# Mutating a minibinder against a clostridial nucleotidyltransferase domain

The target was a putative nucleotidyltransferase domain-containing protein from Clostridia, possibly represented here by a single domain. Its site combined helices, strands and loops, and presented both hydrophobic and charged side chains.

Target sequence: MIKLTEEELKIVKNILKNYASDLEVLVFGSRATGKVHKHSDLDIALKGKDKLDLLLVANIRDGFQESDLPFRVDIVDYHRVSPEFQKIILRKYVLLTF

Starting binder, a three-helix design of 87 residues: SEEERIRRLMREVEELKGRVEELYERLSLDVKEEFEEEAEELFKRMRELLKIGGDLEEVYERLEEIFEEAQALQIFFKIIIREEEEQ

Folding the sequences together gives this model.
């Protein structure tokens, strides 16, 4: 279960909806695993078939930057991080469904 | 404008560099030693890129690439630190 309010989750889904058919959205870090406070970061890994276009990821980041969310949203491309980092993401995550 | 977007990205890269540096310094000694070469090389490339003033369009793709690399490292360090603190 993703540790976001219903309003926060709605904002996140709205930003990502136009990309949802082409990639999985993995929520990891504190909002997937346990201890959160109001300003805890939201950590997201985007997992497509292959590495995502850098401009696509940048546009997603801009969407979150322009949003009303009260915390930082950290975005990584699953296929651009180390195998060790991939293992950490996969150890405990929540898949965002639309 | 595209120029404003590039200048915003430069500020974001500078801020991210600061965050990665802070997290790196909070790592345990053995983890610091493991990532010392990677972190120093990244910080050097970030410093050099942030000094480039002239043709902002030429540096845009390099800024996006280094931002992705630094972001991954920032998140990775953050998680390691949190796990160590929860033990």
């Amino acid at each position: 279960m993703i540790k976001l309010t219903e309003e926060e989750l709605k904002i996140v889904k709205n930003i990502l909806k136009n990309y949802a058919s082409d990639l999985e959205v993995l929520v990891f870090g504190s909002r997937a695993t346990g201890k959160v406070h109001k300003h805890s970061d939201l950590d997201i890994a985007l997992k497509g078939k292959d590495k995502l276009d850098l401009l696509l990821v940048a546009n997603i980041r801009d969407g979150f930057q322009e949003s009303d969310l009260p915390f930082r949203v950290d975005i990584v491309d699953y296929h651009r991080v180390s195998p060790e980092f991939q293992k950490i993401i996969l150890r405990k995550y929540v898949l965002l469904t639309f | 404008s595209e120029e404003e977007r590039i200048r915003r990205l430069m500020r974001e890269v500078e801020e991210l560099k600061g965050r990665v540096e802070e997290l790196y310094e909070r790592l345990s000694l053995d983890v610091k030693e493991e990532f010392e070469e990677e972190a120093e090389e990244l910080f050097k490339r970030m410093r050099e890129l942030l000094k480039i003033g002239g043709d902002l369009e030429e540096v845009y793709e390099r800024l996006e690439e280094i931002f992705e690399e630094a972001q991954a490292l920032q998140i990775f360090f953050k998680i390691i630190i949190r796990e160590e603190e929860e033990q």

All structures and binding outcomes described here were computed, not measured. Each round mutated the current lead, initially the starting binder, and was compared with it.

## The third helix and its flank

Round 1 combined E34K and E64Y. In the binder's second helix, E34 lay near the like-charged target E84; in the third, E64 grazed target L54, A58 and R61. The pair seemed inconsequential for predicted binding and was dropped. K34 formed a salt bridge with target E84 and Y64 rested on target L54 and A58, but binder R19 left target R72, so gains and losses may have cancelled.

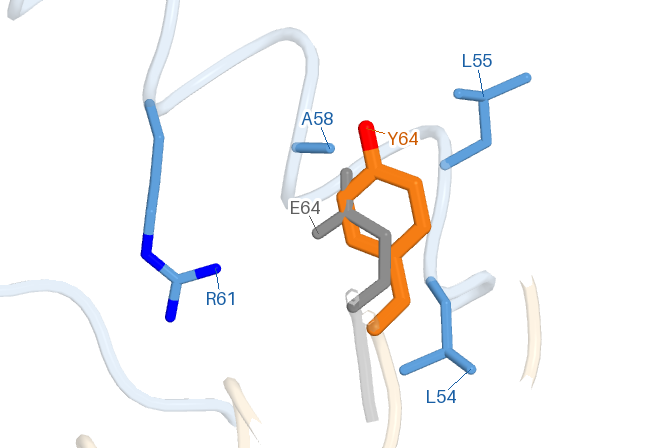
E64Y beside target L54, L55, A58 and R61, with the old side chain gray, the new one orange and target residues blue. These views use one predicted model apiece and draw its polar contacts as dashes; the text follows the consensus of the predictions, so the two can differ.

Round 2 introduced E65S and I75L in the third helix. E65 had leaned on target L54, and I75 on target F28, D74 and F85. The modelled interaction gained strength, and the variant became the current lead. The binder shifted, leaving S65 without a steady partner and L75 against target F28, V76, V81 and F85. Leucine may have fitted this hydrophobic patch better, although neither mutation was tested alone.

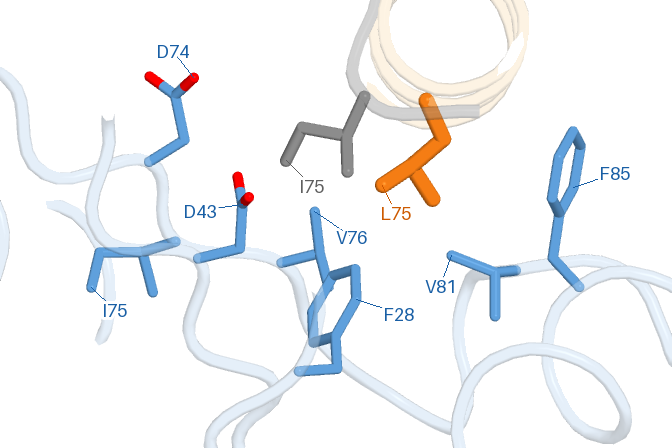
I75L among target F28, D43, D74, I75, V76, V81 and F85.

Round 3 made E68Q, replacing a third-helix glutamate that now formed salt bridges with target K51 and R80. The variant looked like a better binder in the prediction and was carried forward. The pose moved again: Q68 hydrogen-bonded to the backbone of target L54 and lay against L54 and V57, while binder R5 regained target N59 and D62. A neutral amide, able to donate hydrogen bonds, probably suited this spot better than a carboxylate.

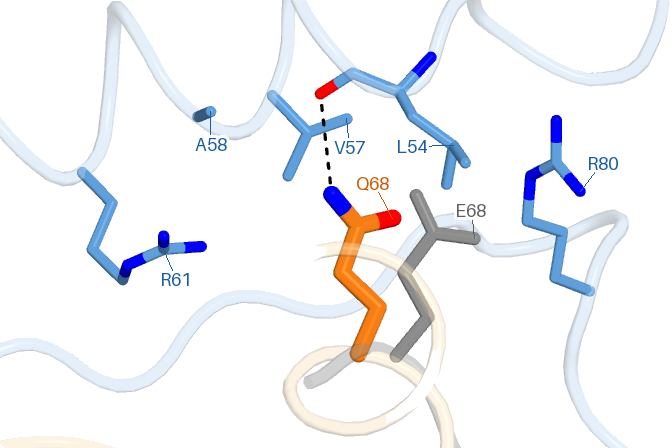
E68Q near target L54, V57, A58, R61 and R80, with the old binder laid onto the new pose.

## The charged rim

Round 4 tested R19I in the first helix, where arginine lay against target R72 despite their like charges. Once the mutation was made, the predicted interaction was undermined, and the current lead stood. I19 found no steady partner, and binder K78 lost its salt bridge to target D43. Arginines can stack, so that contact may have been worth more than the repulsion cost.

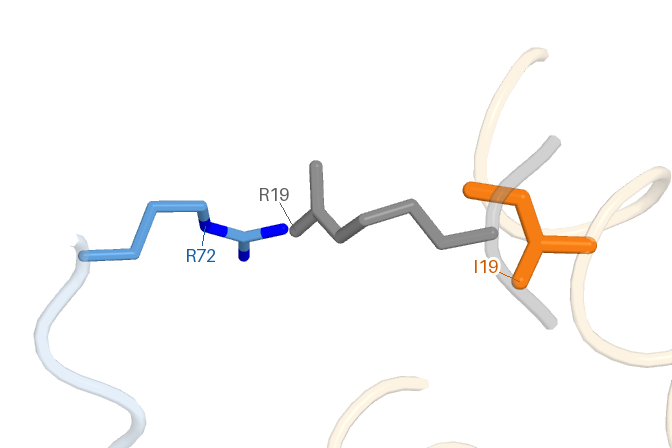
R19I beside target R72.

Round 5 made R82T late in the third helix, where arginine rested on target S30. Binding was predicted to stay about the same, and the mutation was not kept. The shorter threonine made no lasting contact, suggesting that the touch on target S30 contributed little.

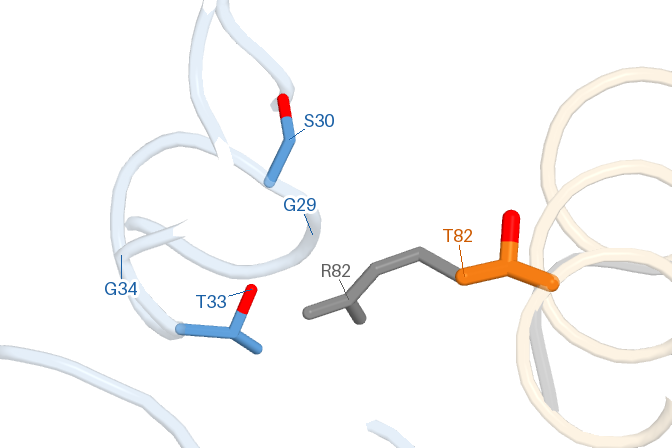
R82T near target G29, S30, T33 and G34.

Round 6 paired R5K with E83K, at opposite ends of the binder. R5 had a hydrogen bond to target N59 and a salt bridge to D62, while E83 paired with target R91. Predicted binding deteriorated, and both were discarded. K5 held neither of arginine's partners, and K83 placed a positive charge near target R91. This round alone could not apportion the loss.

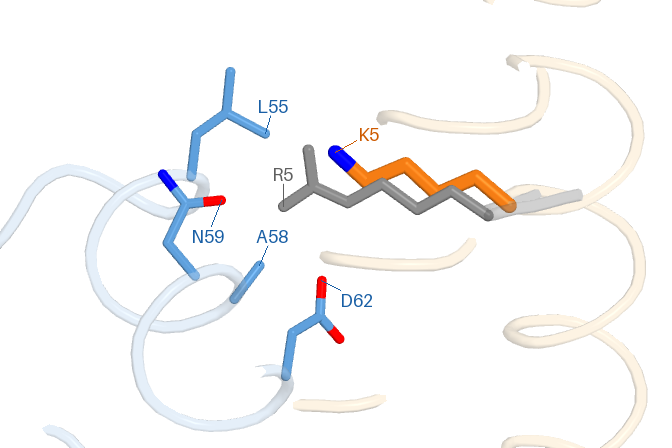
R5K near target L55, A58, N59 and D62.

Round 7 introduced R8K, altering a first-helix arginine that bridged to target D62 and E66. The change appeared immaterial to predicted binding and was set aside. K8 hydrogen-bonded to target Q65 instead, implying that the original salt bridges were replaceable.

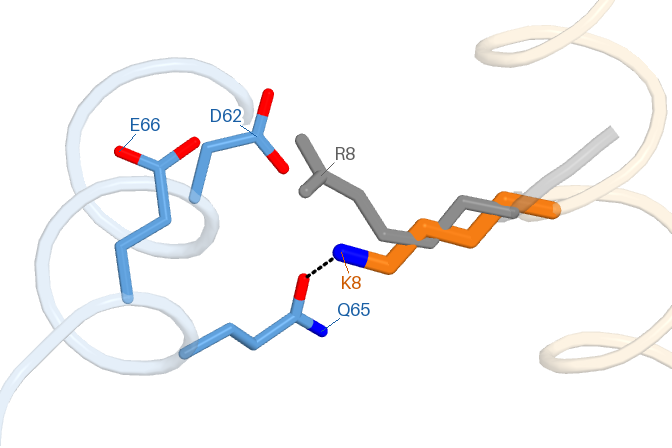
R8K near target D62, Q65 and E66.

## Contacts along the third helix

Round 8 combined E64D and F76I. E64 had touched target A58 and paired with R61, and F76 had lain across target E84, F85 and I88. The modelled interaction lost strength against the current lead, which was retained. In a shifted pose, D64 paired with target K51 and R80, I76 reached only target F85, and binder R5 lost target N59 and D62. Either the shorter acid or the loss of the broad aromatic ring could have been responsible.

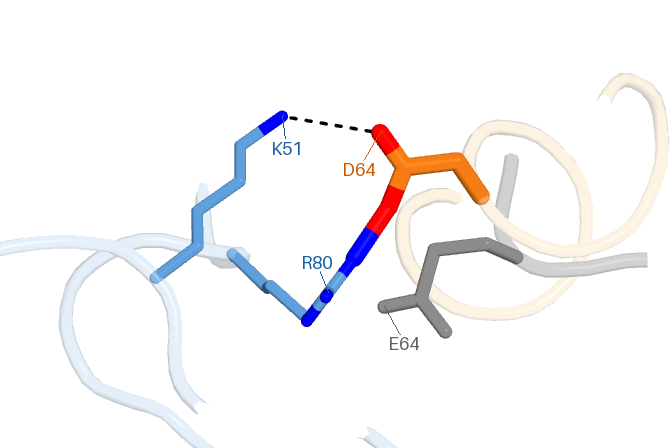
E64D with target K51 and R80, the old binder laid onto the new pose.

Round 9 tested E83K alone, again removing the glutamate paired with target R91. The variant looked neither better nor worse in predicted binding and was not adopted. K83 sat near the like-charged target R91, while binder E12 gained a salt bridge to target R61. This tolerance suggested that the loss in round 6 involved R5K, alone or in combination.

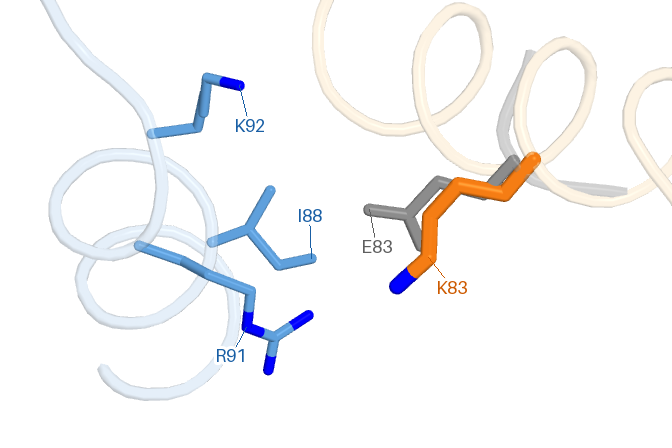
E83K near target I88, R91 and K92.

Round 10 brought together I52K and Q74F. I52, in a binder loop, had no steady target contact, and Q74 only brushed target R72 and D74. With both made, the predicted interaction was strengthened, giving a new current lead. K52 stayed clear of the target and F74 merely grazed target D74, whose salt bridge passed from binder K78 to binder R19. These contacts did not readily explain the gain.

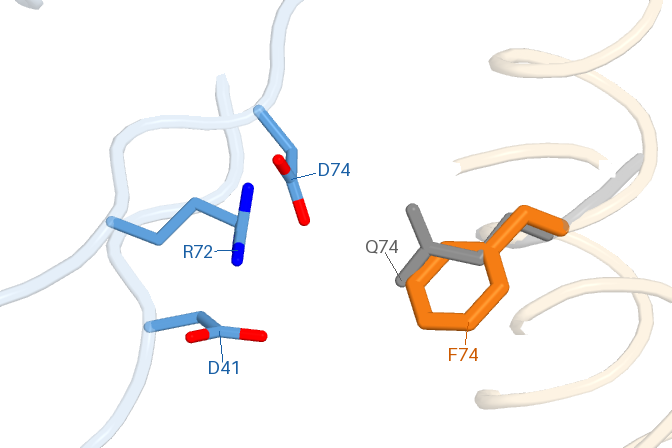
Q74F near target D41, R72 and D74.

## The target strand and the surrounding helices

Round 11 combined R5K with Q71T. R5 by now only skimmed target D62, while Q71, in the third helix, lay against D74 on a target strand. Binding was expected to remain much the same, so the current lead stayed. K5 formed a salt bridge with target D62, and T71 lightly touched target D74, I75 and V76. Lysine could apparently serve at position 5 in this setting, where it held the acid.

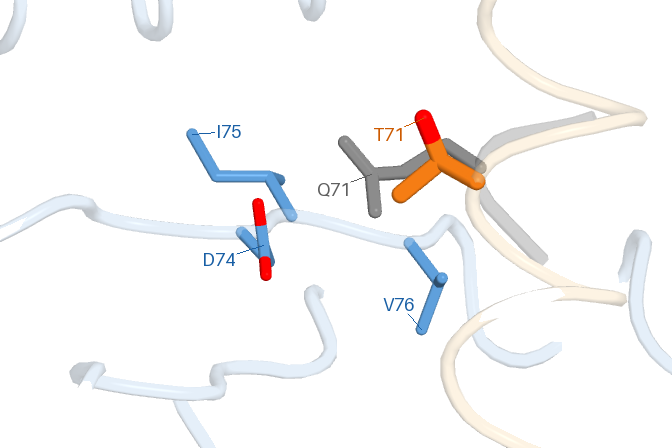
Q71T beside target D74, I75 and V76.

Round 12 paired E12H with Q71I. E12, in the first helix, had hydrogen-bonded to target Q65, and Q71 had contacted target D74. Predicted binding deteriorated sharply, and the pair was rejected. H12 lay against target Q65 without the hydrogen bond, and I71 against target D74 and V76, while binder Q68 lost its backbone hydrogen bond to target L54. A branched hydrocarbon beside an aspartate may have disturbed the helix's seating, though E12H could also have contributed.

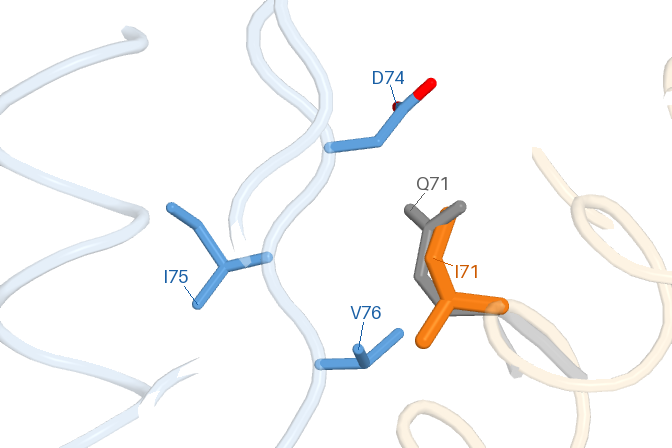
Q71I beside target D74, I75 and V76.

Round 13 introduced E34K and A39L in the second helix. E34 still faced the like-charged target E84, and A39 had no regular target partner. The pair proved favorable to predicted binding and entered the current lead. K34 bridged to target E84, while L39 stayed off the interface. Turning repulsion into attraction was a plausible cause, but the same bridge had brought no net gain alongside E64Y in round 1, so A39L may also have mattered.

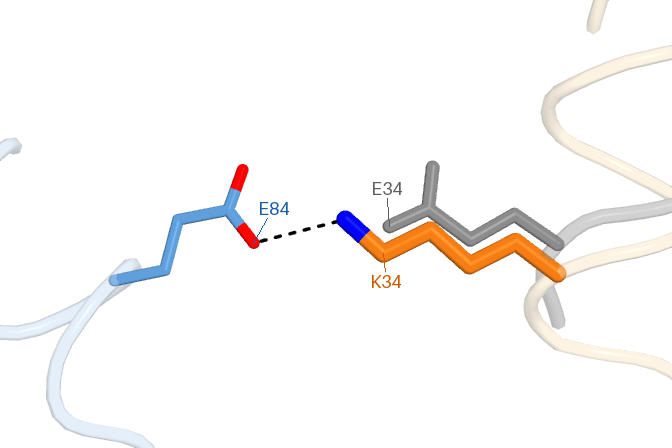
E34K beside target E84.

Round 14 combined Q71I and L75N. Q71 had rested on target D74, and L75 on target D43, D74 and F85. The modelled interaction lost a great deal of strength, and neither mutation was kept. I71 again met target D74 and V76, N75 retained only target F85, and binder K34 lost its salt bridge. Polar asparagine probably suited the hydrophobic patch poorly, but Q71I, common to both steep declines, was also suspect.

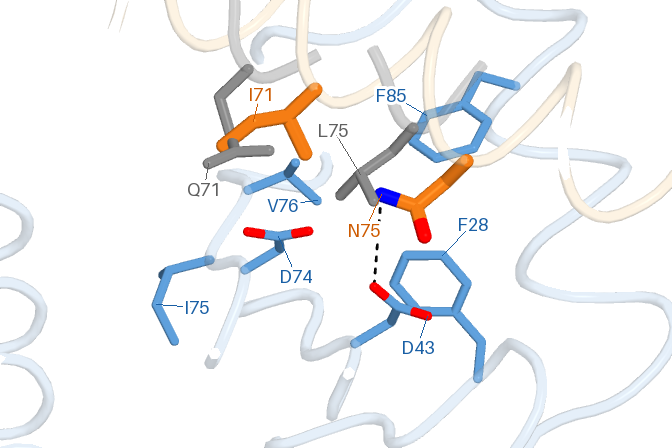
L75N and Q71I among target F28, D43, D74, I75, V76 and F85.

## The surface around target L54

Round 15 made R8F and Q68E. R8 had only fleeting contact with target Q65 and E66, whereas Q68 bonded to the backbone of target L54 and touched V57. The variant looked like a worse binder in the prediction and was dropped. The pose shifted, with F8 on target L55 and E68 back with target K51 and R80. This echoed round 3 in reverse, suggesting that the acid drew the binder into a less favorable position, although R8F was not isolated.

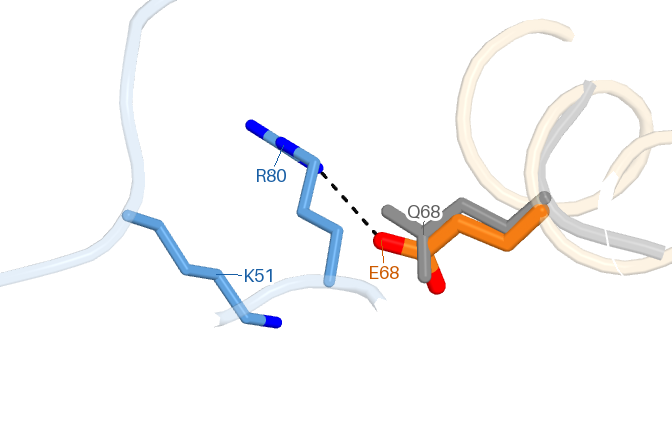
Q68E with target K51 and R80, the old binder laid onto the new pose.

Round 16 introduced Q68S and Q71T, shortening the glutamines that contacted target L54 and V57, and target D74, respectively. The predicted interaction was weakened, and the current lead remained. S68 only grazed target L54 and R80, while T71 lay on target V76. Since Q71T had been tolerated in round 11, the likelier cause was that serine was too short to reach the backbone.

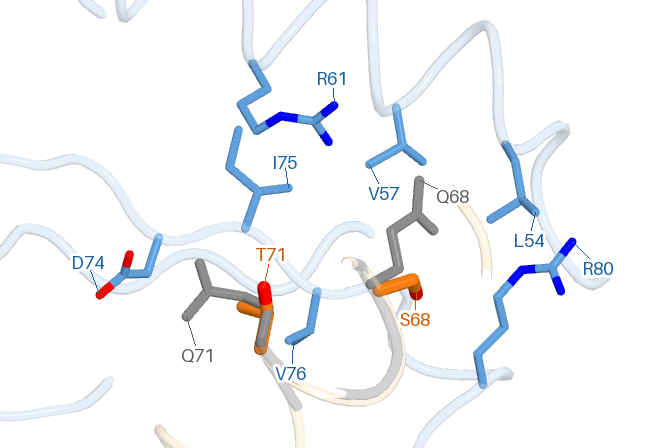
Q68S and Q71T near target L54, V57, R61, D74, I75, V76 and R80.

Round 17 paired E61R with Q71T in the third helix. E61 had skirted target L54 and L55, and Q71 had lain against target D74. Binding was predicted to change little, and the pair was not adopted. Binder R61 bridged to target D53 and rested on L55, while T71 touched the strand only lightly. The new contacts either added little or offset a small cost from threonine.

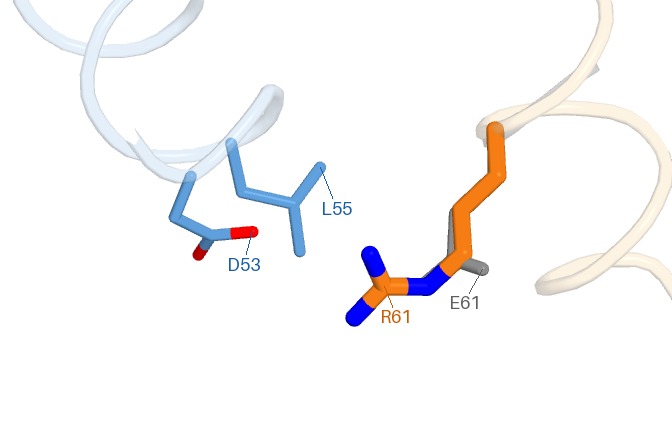
E61R beside target D53 and L55.

## What the target favored

The best design was the lead from round 13, carrying E34K, A39L, I52K, E65S, E68Q, Q74F and I75L. Its predicted binding was far better than that of the starting binder, and its interface was modelled with confidence.

Final sequence: SEEERIRRLMREVEELKGRVEELYERLSLDVKEKFEEELEELFKRMRELLKKGGDLEEVYERLESIFQEAQALFLFFKIIIREEEEQ

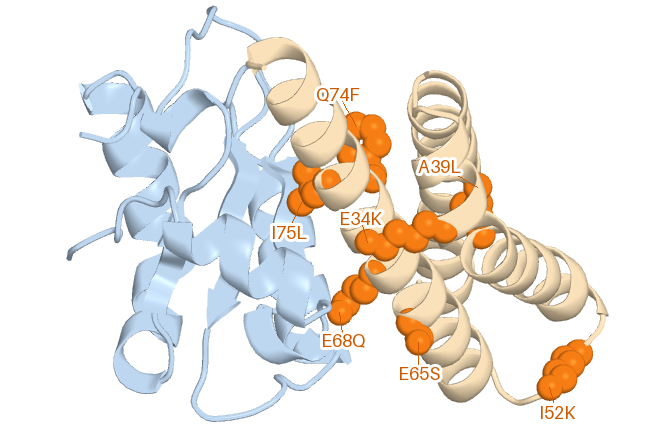
The final complex, with the target pale blue, the binder pale orange and side chains differing from the start as orange spheres.

The predictions favored an interface carried by the binder's third helix, with hydrophobic L75, F76 and I79 gathered around target F85. The clearest preference was for glutamine at position 68, neutral and long enough to reach the backbone of target L54. Position 71 accepted glutamine or threonine, both polar, beside the target strand.

Around this core, the models favored arginine at binder position 19, near target D41, R72 and D74, and, less certainly, lysine at 34 opposite target E84 and a basic residue at 5 facing target D62. Binder K78 paired with target D41 and D43 but was never varied. Positions 8, 82 and 83 tolerated the single substitutions tried.

The predictions argued against isoleucine at binder position 19 and against acids at 68 or a shortened acid at 64, which paired with target K51 and R80 in shifted poses. On the evidence of paired mutations only, they also discouraged histidine at 12, serine at 68, isoleucine at 71 or 76, and asparagine at 75.